# Shaping an antibody interface against ECA2367

The target is the YcgL domain-containing protein ECA2367, possibly a single domain of it. Its site spans two helical stretches, a strand and nearby loops, mixing hydrophobic and charged side chains.

Target sequence: MFCVIYRSVKRDQTYLYVEKKDDFSRVPEELMKSFGAPQLAMVLPLNGRKKLANADIEKVKLALQEQGFYLQVPPPVESLLTTPV

Starting antibody Fv: VH: EVQLQESGPSLVKPSQTLSLTCSVTGDSITSGRWSWIRKFPGNKLEYMGYIYYDGNTDYHPSLKSRISITRDTSKNQYYLQLNSVTTEDTATYYCASGPLDVWGAGTTVTVSS VL: DIVLTQSPATLSVTPGDSVSLSCRASQSLFFLLHWYQQKSHESPRLLIKYAKSLESGIPSRFSGSGSGTDFTLSINSVETEDFGMYFCQQADFGLYTFGGGTKLEIK

Structure prediction before any mutation:
């Protein structure tokens, strides 16, 4: 299983995962309008991968199979401020 | 077209195990995700958990110690087992498809001595 | 844990009135919220996906709005068939949660 990850130009730390490059046909139109022009960030196989940054890999796999996309929203700002740099 | 139907007892005694069956037609339960939801008296809904197409499950944290969701792929059925029931488990129980767009008719279970 | 607070708990109206039902989330959901209707003796029926997308077969008098933490279901000119329970559901993929519901009843 592959996923293609796009970054939102409109929303900080907001990522859209789809199964195929440039195929947003299973993403709700209003979601795409709010997401904005997608910027390709990564293409990777999910098989054998143990974790993704800020996302549960099993949740992503299930979402891609069930609905054809996964939307990762930013974590709460308070948790980001408590993380050492 | 996907259809789901719940079956099982309408009355269970406290401390016993509640066992329900969901029969699925029009799709294979080896595809997607399959859910159990309940509605309490007073109209509150609780998402109880699901079984994933590979057999993996996830459960509401408050139920983890006493819930089990299993399946029989040869019968295209999946099951709810809720152990050690109390009167607080009295509810209408629904099975539903993964995105919750198709629901069974529901079955009312009363927990009473 | 995401908590969904629906208000009002009960809304009494006359057919022909237009109404709005509120759902507030304890943290931002973006557009990941669904609306359901449940009439007496029926199972829940999906009305609106992802805050605004009207499901096939749902009358156009239903509409959804909002994003983030504040969401609204609107019914323009309530019909007698619309009375019943309305639930919002956080649609972040995983273990879903529901709001407490709003009962729409005849005045």
């Amino acid at each position: 299983m592959f996923c293609v990850i796009y970054r939102s130009v409109k929303r900080d730390q907001t990522y859209l995962y789809v199964e195929k490059k440039d195929d947003f046909s299973r993403v709700p139109e209003e979601l795409m309008k709010s997401f904005g022009a997608p910027q390709l960030a990564m293409v990777l196989p999910l098989n054998g991968r143990k974790k993704l940054a800020n996302a549960d890999i099993e949740k992503v796999k299930l979402a891609l199979q069930e609905q054809g996309f996964y939307l990762q929203v930013p974590p709460p700002v308070e948790s980001l401020l408590t993380t050492p740099v | 077209e996907v259809q789901l139907q719940e079956s099982g007892p309408s009355l269970v005694k406290p401390s016993q195990t509640l066992s329900l069956t969901c029969s699925v037609t029009g799709d294979s339960i080896t595809s997607g995700r399959w859910s159990w939801i309940r509605k309490f008296p007073g109209n509150k809904l609780e998402y109880m958990g699901y079984i994933y197409y590979d057999g993996n499950t996830d459960y509401h944290p408050s139920l983890k110690s006493r819930i089990s969701i299993t399946r029989d792929t040869s019968k295209n059925q999946y099951y709810l087992q809720l152990n050690s029931v109390t009167t607080e488990d009295t509810a209408t129980y629904y099975c539903a498809s993964g995105p919750l767009d198709v629901w069974g008719a529901g079955t009312t279970v009363t927990v009473s001595s | 844990d995401i908590v969904l607070t629906q208000s009002p708990a009960t809304l009494s109206v006359t057919p022909g009135d237009s109404v709005s039902l509120s759902c507030r989330a304890s943290q931002s959901l973006f557009f990941l919220l669904h609306w359901y209707q449940q009439k007496s003796h029926e199972s829940p029926r999906l009305l609106i996906k992802y805050a605004k997308s009207l499901e096939s077969g749902i009358p156009s008098r239903f509409s959804g709005s909002g994003s983030g933490t504040d969401f609204t279901l609107s019914i323009n000119s309530v019909e007698t068939e619309d009375f019943g329970m309305y639930f919002c559901q956080q649609a972040d993929f995983g273990l879903y949660t529901f709001g407490g519901g709003t009962k729409l009843e005849i005045k």

Numbering is sequential along each chain. Binder residues carry VH or VL, and unprefixed residues belong to the target. All structures and binding outcomes here are computational estimates, and none has been measured.

Initially, VH faces the helix bearing L62, Q65 and E66, while VL reaches from K59 across F69 and L71 to the region around L31. Each candidate is built from and compared with the current lead, the best design so far.

## Aromatic contacts across both chains

The first candidate changes N to H at VH position 56 and F to Y at VL position 93. The modelled interface deteriorates sharply, leaving no reliable pose. VH N56 has no stable contact to lose, whereas VL F93 lies against K59, L62, A63, E66 and Y70. An added hydroxyl may fit poorly there, though the changes are not tested separately.

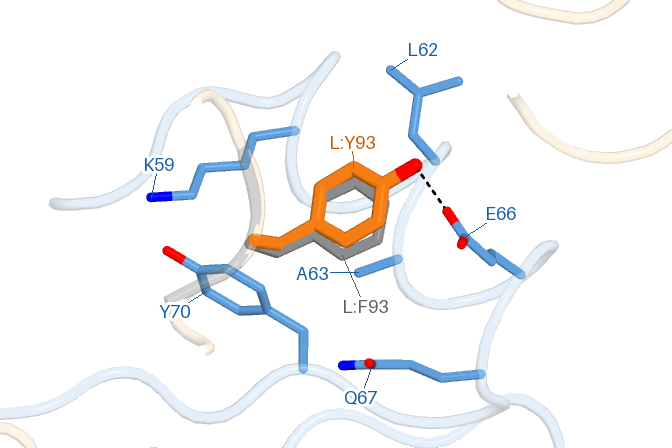
F to Y at VL position 93 near K59, L62 and E66, with the old side chain gray, the new one orange and target residues blue. Throughout, dashed lines are the polar contacts of just the one model drawn; a bond that most other predictions lack is treated as absent in the text.

Next come Y to W at VH position 52 and Y to D at VL position 50. This pair is computed to be strongly unfavorable, and its placement is uncertain. VH Y52 rests on L62, while VL Y50 covers P28 and F69 and hydrogen-bonds to Q67. Aspartate probably suits that hydrophobic patch badly, and tryptophan may crowd the helix.

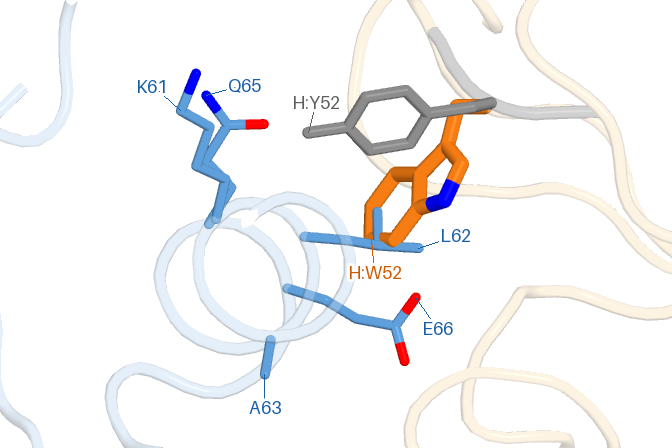
Y to W at VH position 52, overlaid on the earlier pose near K61, L62 and Q65.

Changing Y to G at VH position 53 and K to N at VL position 52 is predicted to diminish binding. No dependable pose emerges. Glycine removes the side chain that touches and hydrogen-bonds to Q65, and asparagine removes a positive charge beside E30. Either loss could matter.

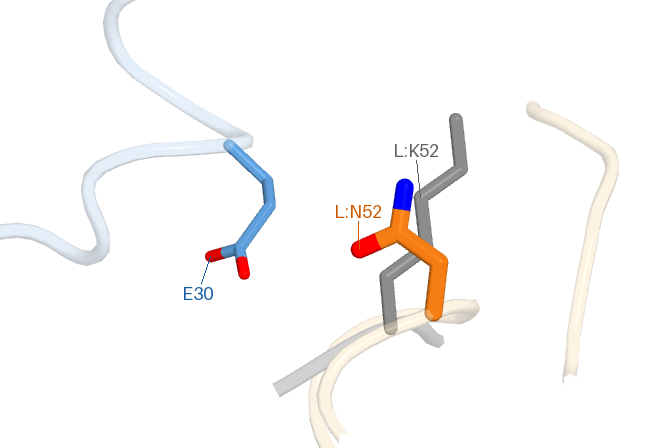
K to N at VL position 52 beside E30.

The next candidate combines Y to I at VH position 52, F to W at VL position 30 and Y to F at VL position 50. The modelled interface improves, making this the current lead. VH I52 keeps the L62 contact, and VL F50 stays on P28 and F69 without the Q67 hydrogen bond. VL W30 gives up L31 but adds T14, F35 and V73. Its broader ring plausibly helps, although credit belongs to the combination.

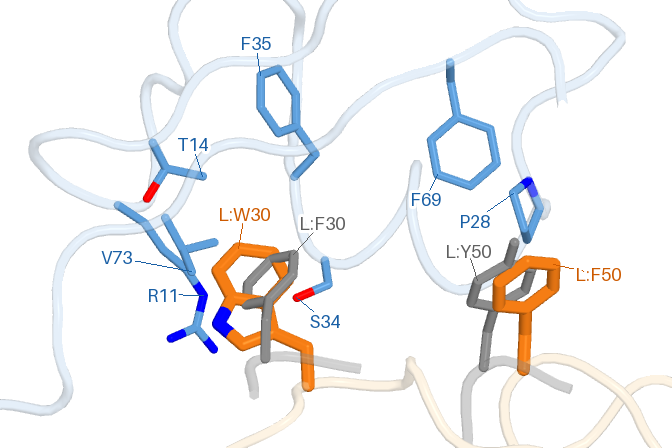
F to W at VL position 30 and Y to F at VL position 50, with R11, T14, P28, F35, F69 and V73.

## VH position 56 and CDR-L3

On this lead, N to H at VH position 56 and F to Y at VL position 93 are computed to be unfavorable. VH H56 finds no stable partner. VL Y93 retains K59, L62 and A63 but loses E66, Q67 and the backbone hydrogen bond to K59. VH Y50 also leaves L62, while VL F50 gains Q67. The hydroxyl may be unsettling the local packing.

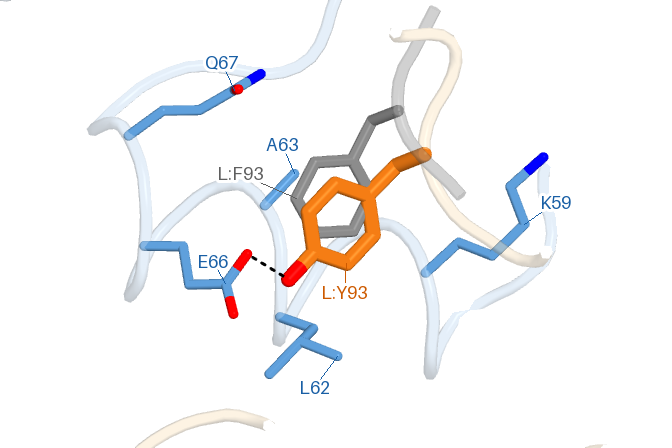
F to Y at VL position 93 with K59, L62, A63, E66 and Q67.

Pairing N to H at VH position 56 with D to L at VL position 92 is predicted to boost binding, and both changes carry forward. Neither old residue holds a stable contact in the lead, but VH H56 now meets E58 and VL L92 meets V73, a natural hydrophobic partner. VH D58 gains a salt bridge to K59, while VH Y53 loosens from L62 and Q65 and VL F93 loses its backbone hydrogen bond. Histidine's mixed results suggest that its companion change matters.

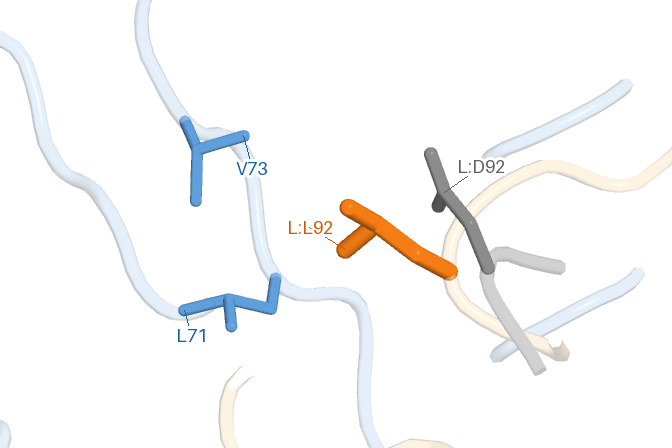
D to L at VL position 92 near L71 and V73.

## The charged helix around L62

With R to K at VH position 33 and D to F at VH position 58, the modelled interface deteriorates severely and no convincing pose remains. Both original residues form salt bridges, VH R33 with E66 and VH D58 with K59. Phenylalanine cannot supply the latter, and lysine may not reproduce arginine's reach or its packing against L62.

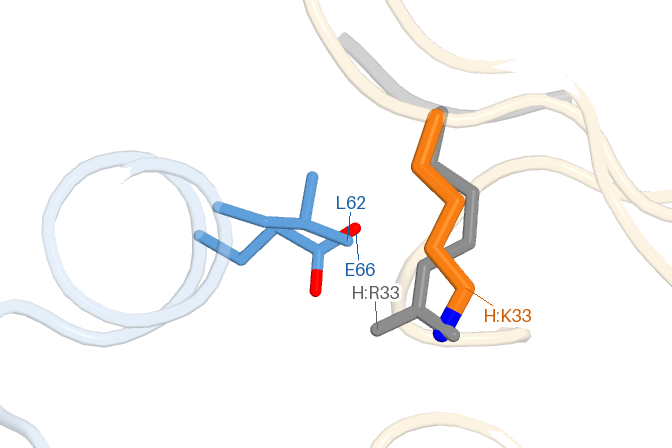
R to K at VH position 33, overlaid on the earlier pose beside L62 and E66.

G to L at VH position 32, together with D to N at VH position 58, is predicted to diminish binding greatly. The binder cannot be placed reliably. VH G32 only grazes Q65, so leucine might crowd or reshape the loop, while asparagine removes the charge facing K59.

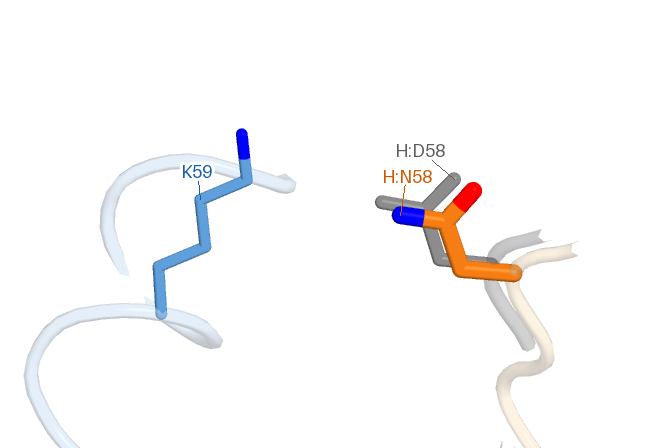
D to N at VH position 58 beside K59.

Another candidate changes Y to K at VH position 50, D to T at VH position 54 and P to L at VH position 99. The result is computed to be highly unfavorable, with the binder in a different pose. VH K50 loses L62, VH T54 merely brushes S25, and VH L99 meets E29 and E30 instead of E66. Removing VH D54's like charge near E58 sounds helpful, but the rearrangement obscures any benefit.

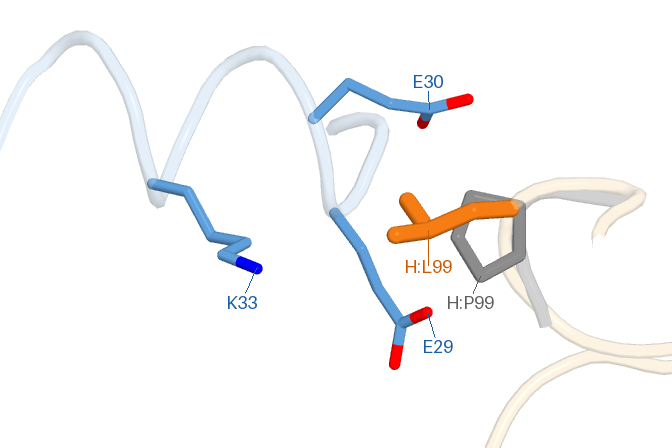
P to L at VH position 99, with the old binder overlaid on the new pose near E29, E30 and K33.

Y to F at VH position 53 leaves predicted binding essentially unchanged, so the lead stays. The tyrosine only skims E58, K61 and Q65, whereas phenylalanine settles against K61, L62 and Q65. Closer contact does not guarantee a gain.

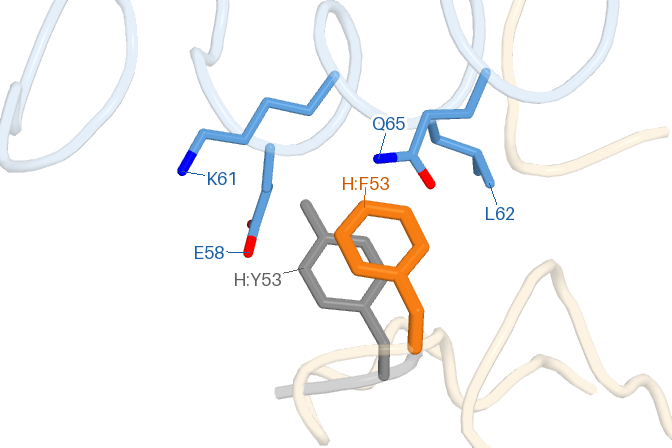
Y to F at VH position 53 with E58, K61, L62 and Q65.

Combining Y to K at VH position 50 with D to E at VH position 58 is computed to be very unfavorable. No trustworthy pose results. Lysine replaces the ring on L62 with a positive charge, probably unwelcome near K59. Glutamate preserves the negative charge but lengthens the side chain.

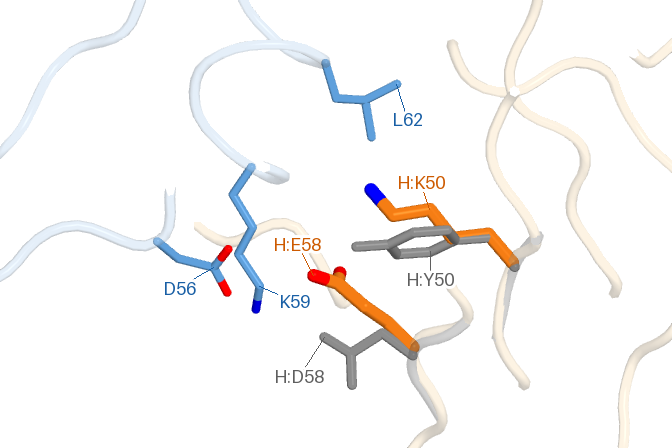
Y to K at VH position 50 and D to E at VH position 58, overlaid on the earlier pose near the target's D56, K59 and L62.

## Position 50 in each chain

When D to E at VH position 58 accompanies F to T at VL position 50, the modelled interface deteriorates markedly. VH E58 keeps the K59 salt bridge, but VL T50 touches only P28, abandoning Q67 and F69. Lost aromatic coverage is the likelier cause, although a cost from glutamate cannot be excluded.

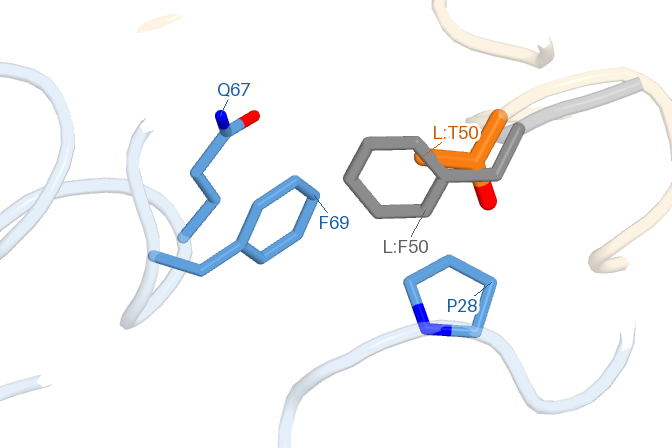
F to T at VL position 50 with P28, Q67 and F69.

By itself, Y to V at VH position 50 is predicted to diminish binding substantially. Valine makes no stable contact where tyrosine reaches L62, and new contacts from VH I52 and VH Y53 do not compensate. Alongside the lysine candidates, this suggests that the position needs a large ring.

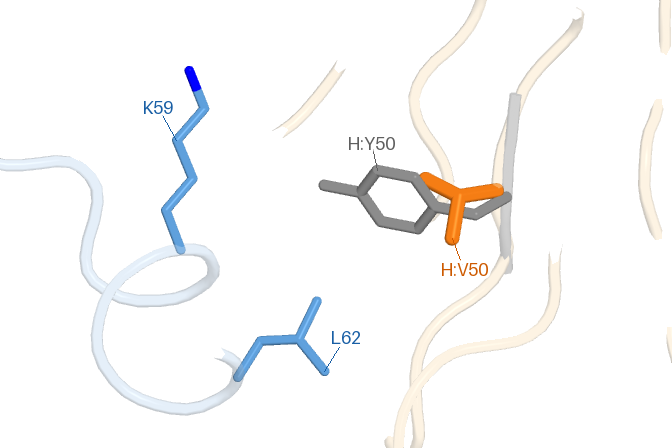
Y to V at VH position 50 near K59 and L62.

## CDR-H2, CDR-L1 and their neighbors

The single change of Y to W at VH position 53 is computed to be favorable and enters the current lead. Tryptophan replaces glancing contacts with packing against K61, L62 and Q65. Phenylalanine reaches the same residues without benefit, so the partners alone do not explain the gain. The larger ring may cover them more fully.

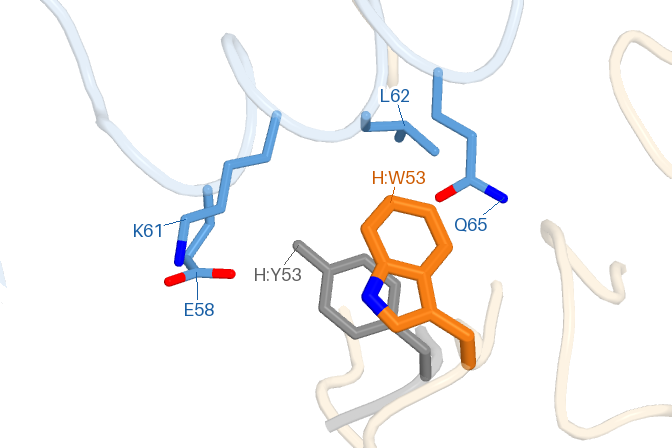
Y to W at VH position 53 with E58, K61, L62 and Q65.

With H to Y at VH position 56 and F to I at VL position 31, the modelled interface improves, and both changes are kept. VH Y56 maintains the contact with E58, while VL I31 adds P28 to the existing E30 and L31 contacts. A compact branched side chain may fit this corner better, but either change could be responsible.

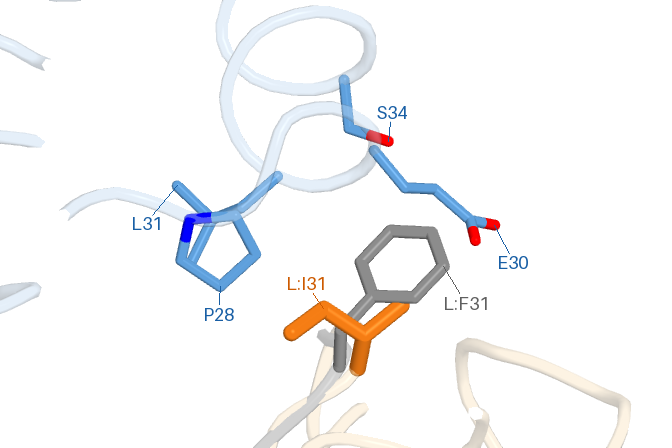
F to I at VL position 31 with P28, E30, L31 and S34.

R to Y at VH position 33 with F to Y at VL position 50 is predicted to diminish binding sharply. The pose becomes uncertain. VH Y33 cannot form arginine's salt bridge with E66, and VL Y50 returns a hydroxyl to the P28 and F69 patch. Since the starting design accommodates that VL tyrosine, the lost arginine is the stronger suspect.

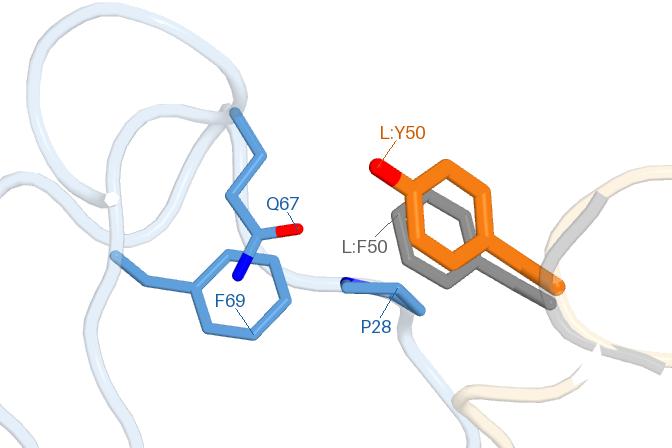
F to Y at VL position 50, overlaid on the earlier pose with P28, Q67 and F69.

## What this target wants

The best design is the candidate that introduces VH Y56 and VL I31. Its modelled interface is confident and far better than the starting one.

Final sequence: VH: EVQLQESGPSLVKPSQTLSLTCSVTGDSITSGRWSWIRKFPGNKLEYMGYIIWDGYTDYHPSLKSRISITRDTSKNQYYLQLNSVTTEDTATYYCASGPLDVWGAGTTVTVSS VL: DIVLTQSPATLSVTPGDSVSLSCRASQSLWILLHWYQQKSHESPRLLIKFAKSLESGIPSRFSGSGSGTDFTLSINSVETEDFGMYFCQQALFGLYTFGGGTKLEIK

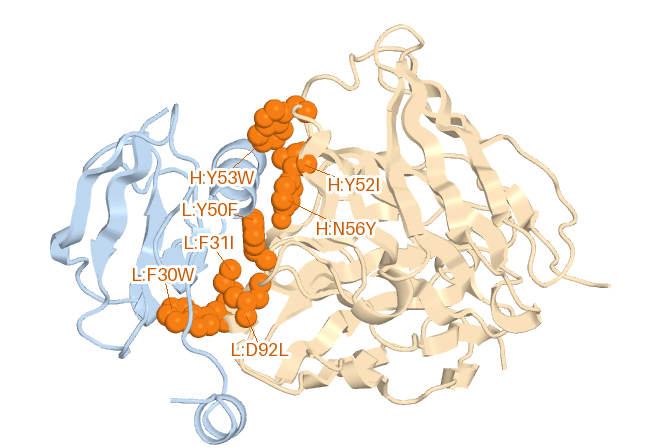
The whole final complex, with the target pale blue, the binder pale orange and side chains that differ from the start as orange spheres.

On VH, the predictions favor hydrophobic coverage around L62 from Y50, I52 and W53, with the clearest evidence for the two rings. Complementary charges flank this patch: VH R33 pairs with E66 and VH D58 with K59. VH Y56 and VH P99 rest against E58 and E66, respectively.

On VL, they favor a broad W30 spanning R11, F35, L71 and V73, and an aromatic at position 50 over P28 and F69. Aliphatic VL I31, VL L32 and VL L92 cover neighboring hydrophobic surface, while VL K52 pairs with E30. The VL gains all come from combined changes, so individual contributions remain uncertain.

The predictions argue against small or charged residues at position 50 of either chain. Replacing VH R33 or VH D58, or placing tyrosine at VL position 93, also looks risky, although each appears only alongside another change.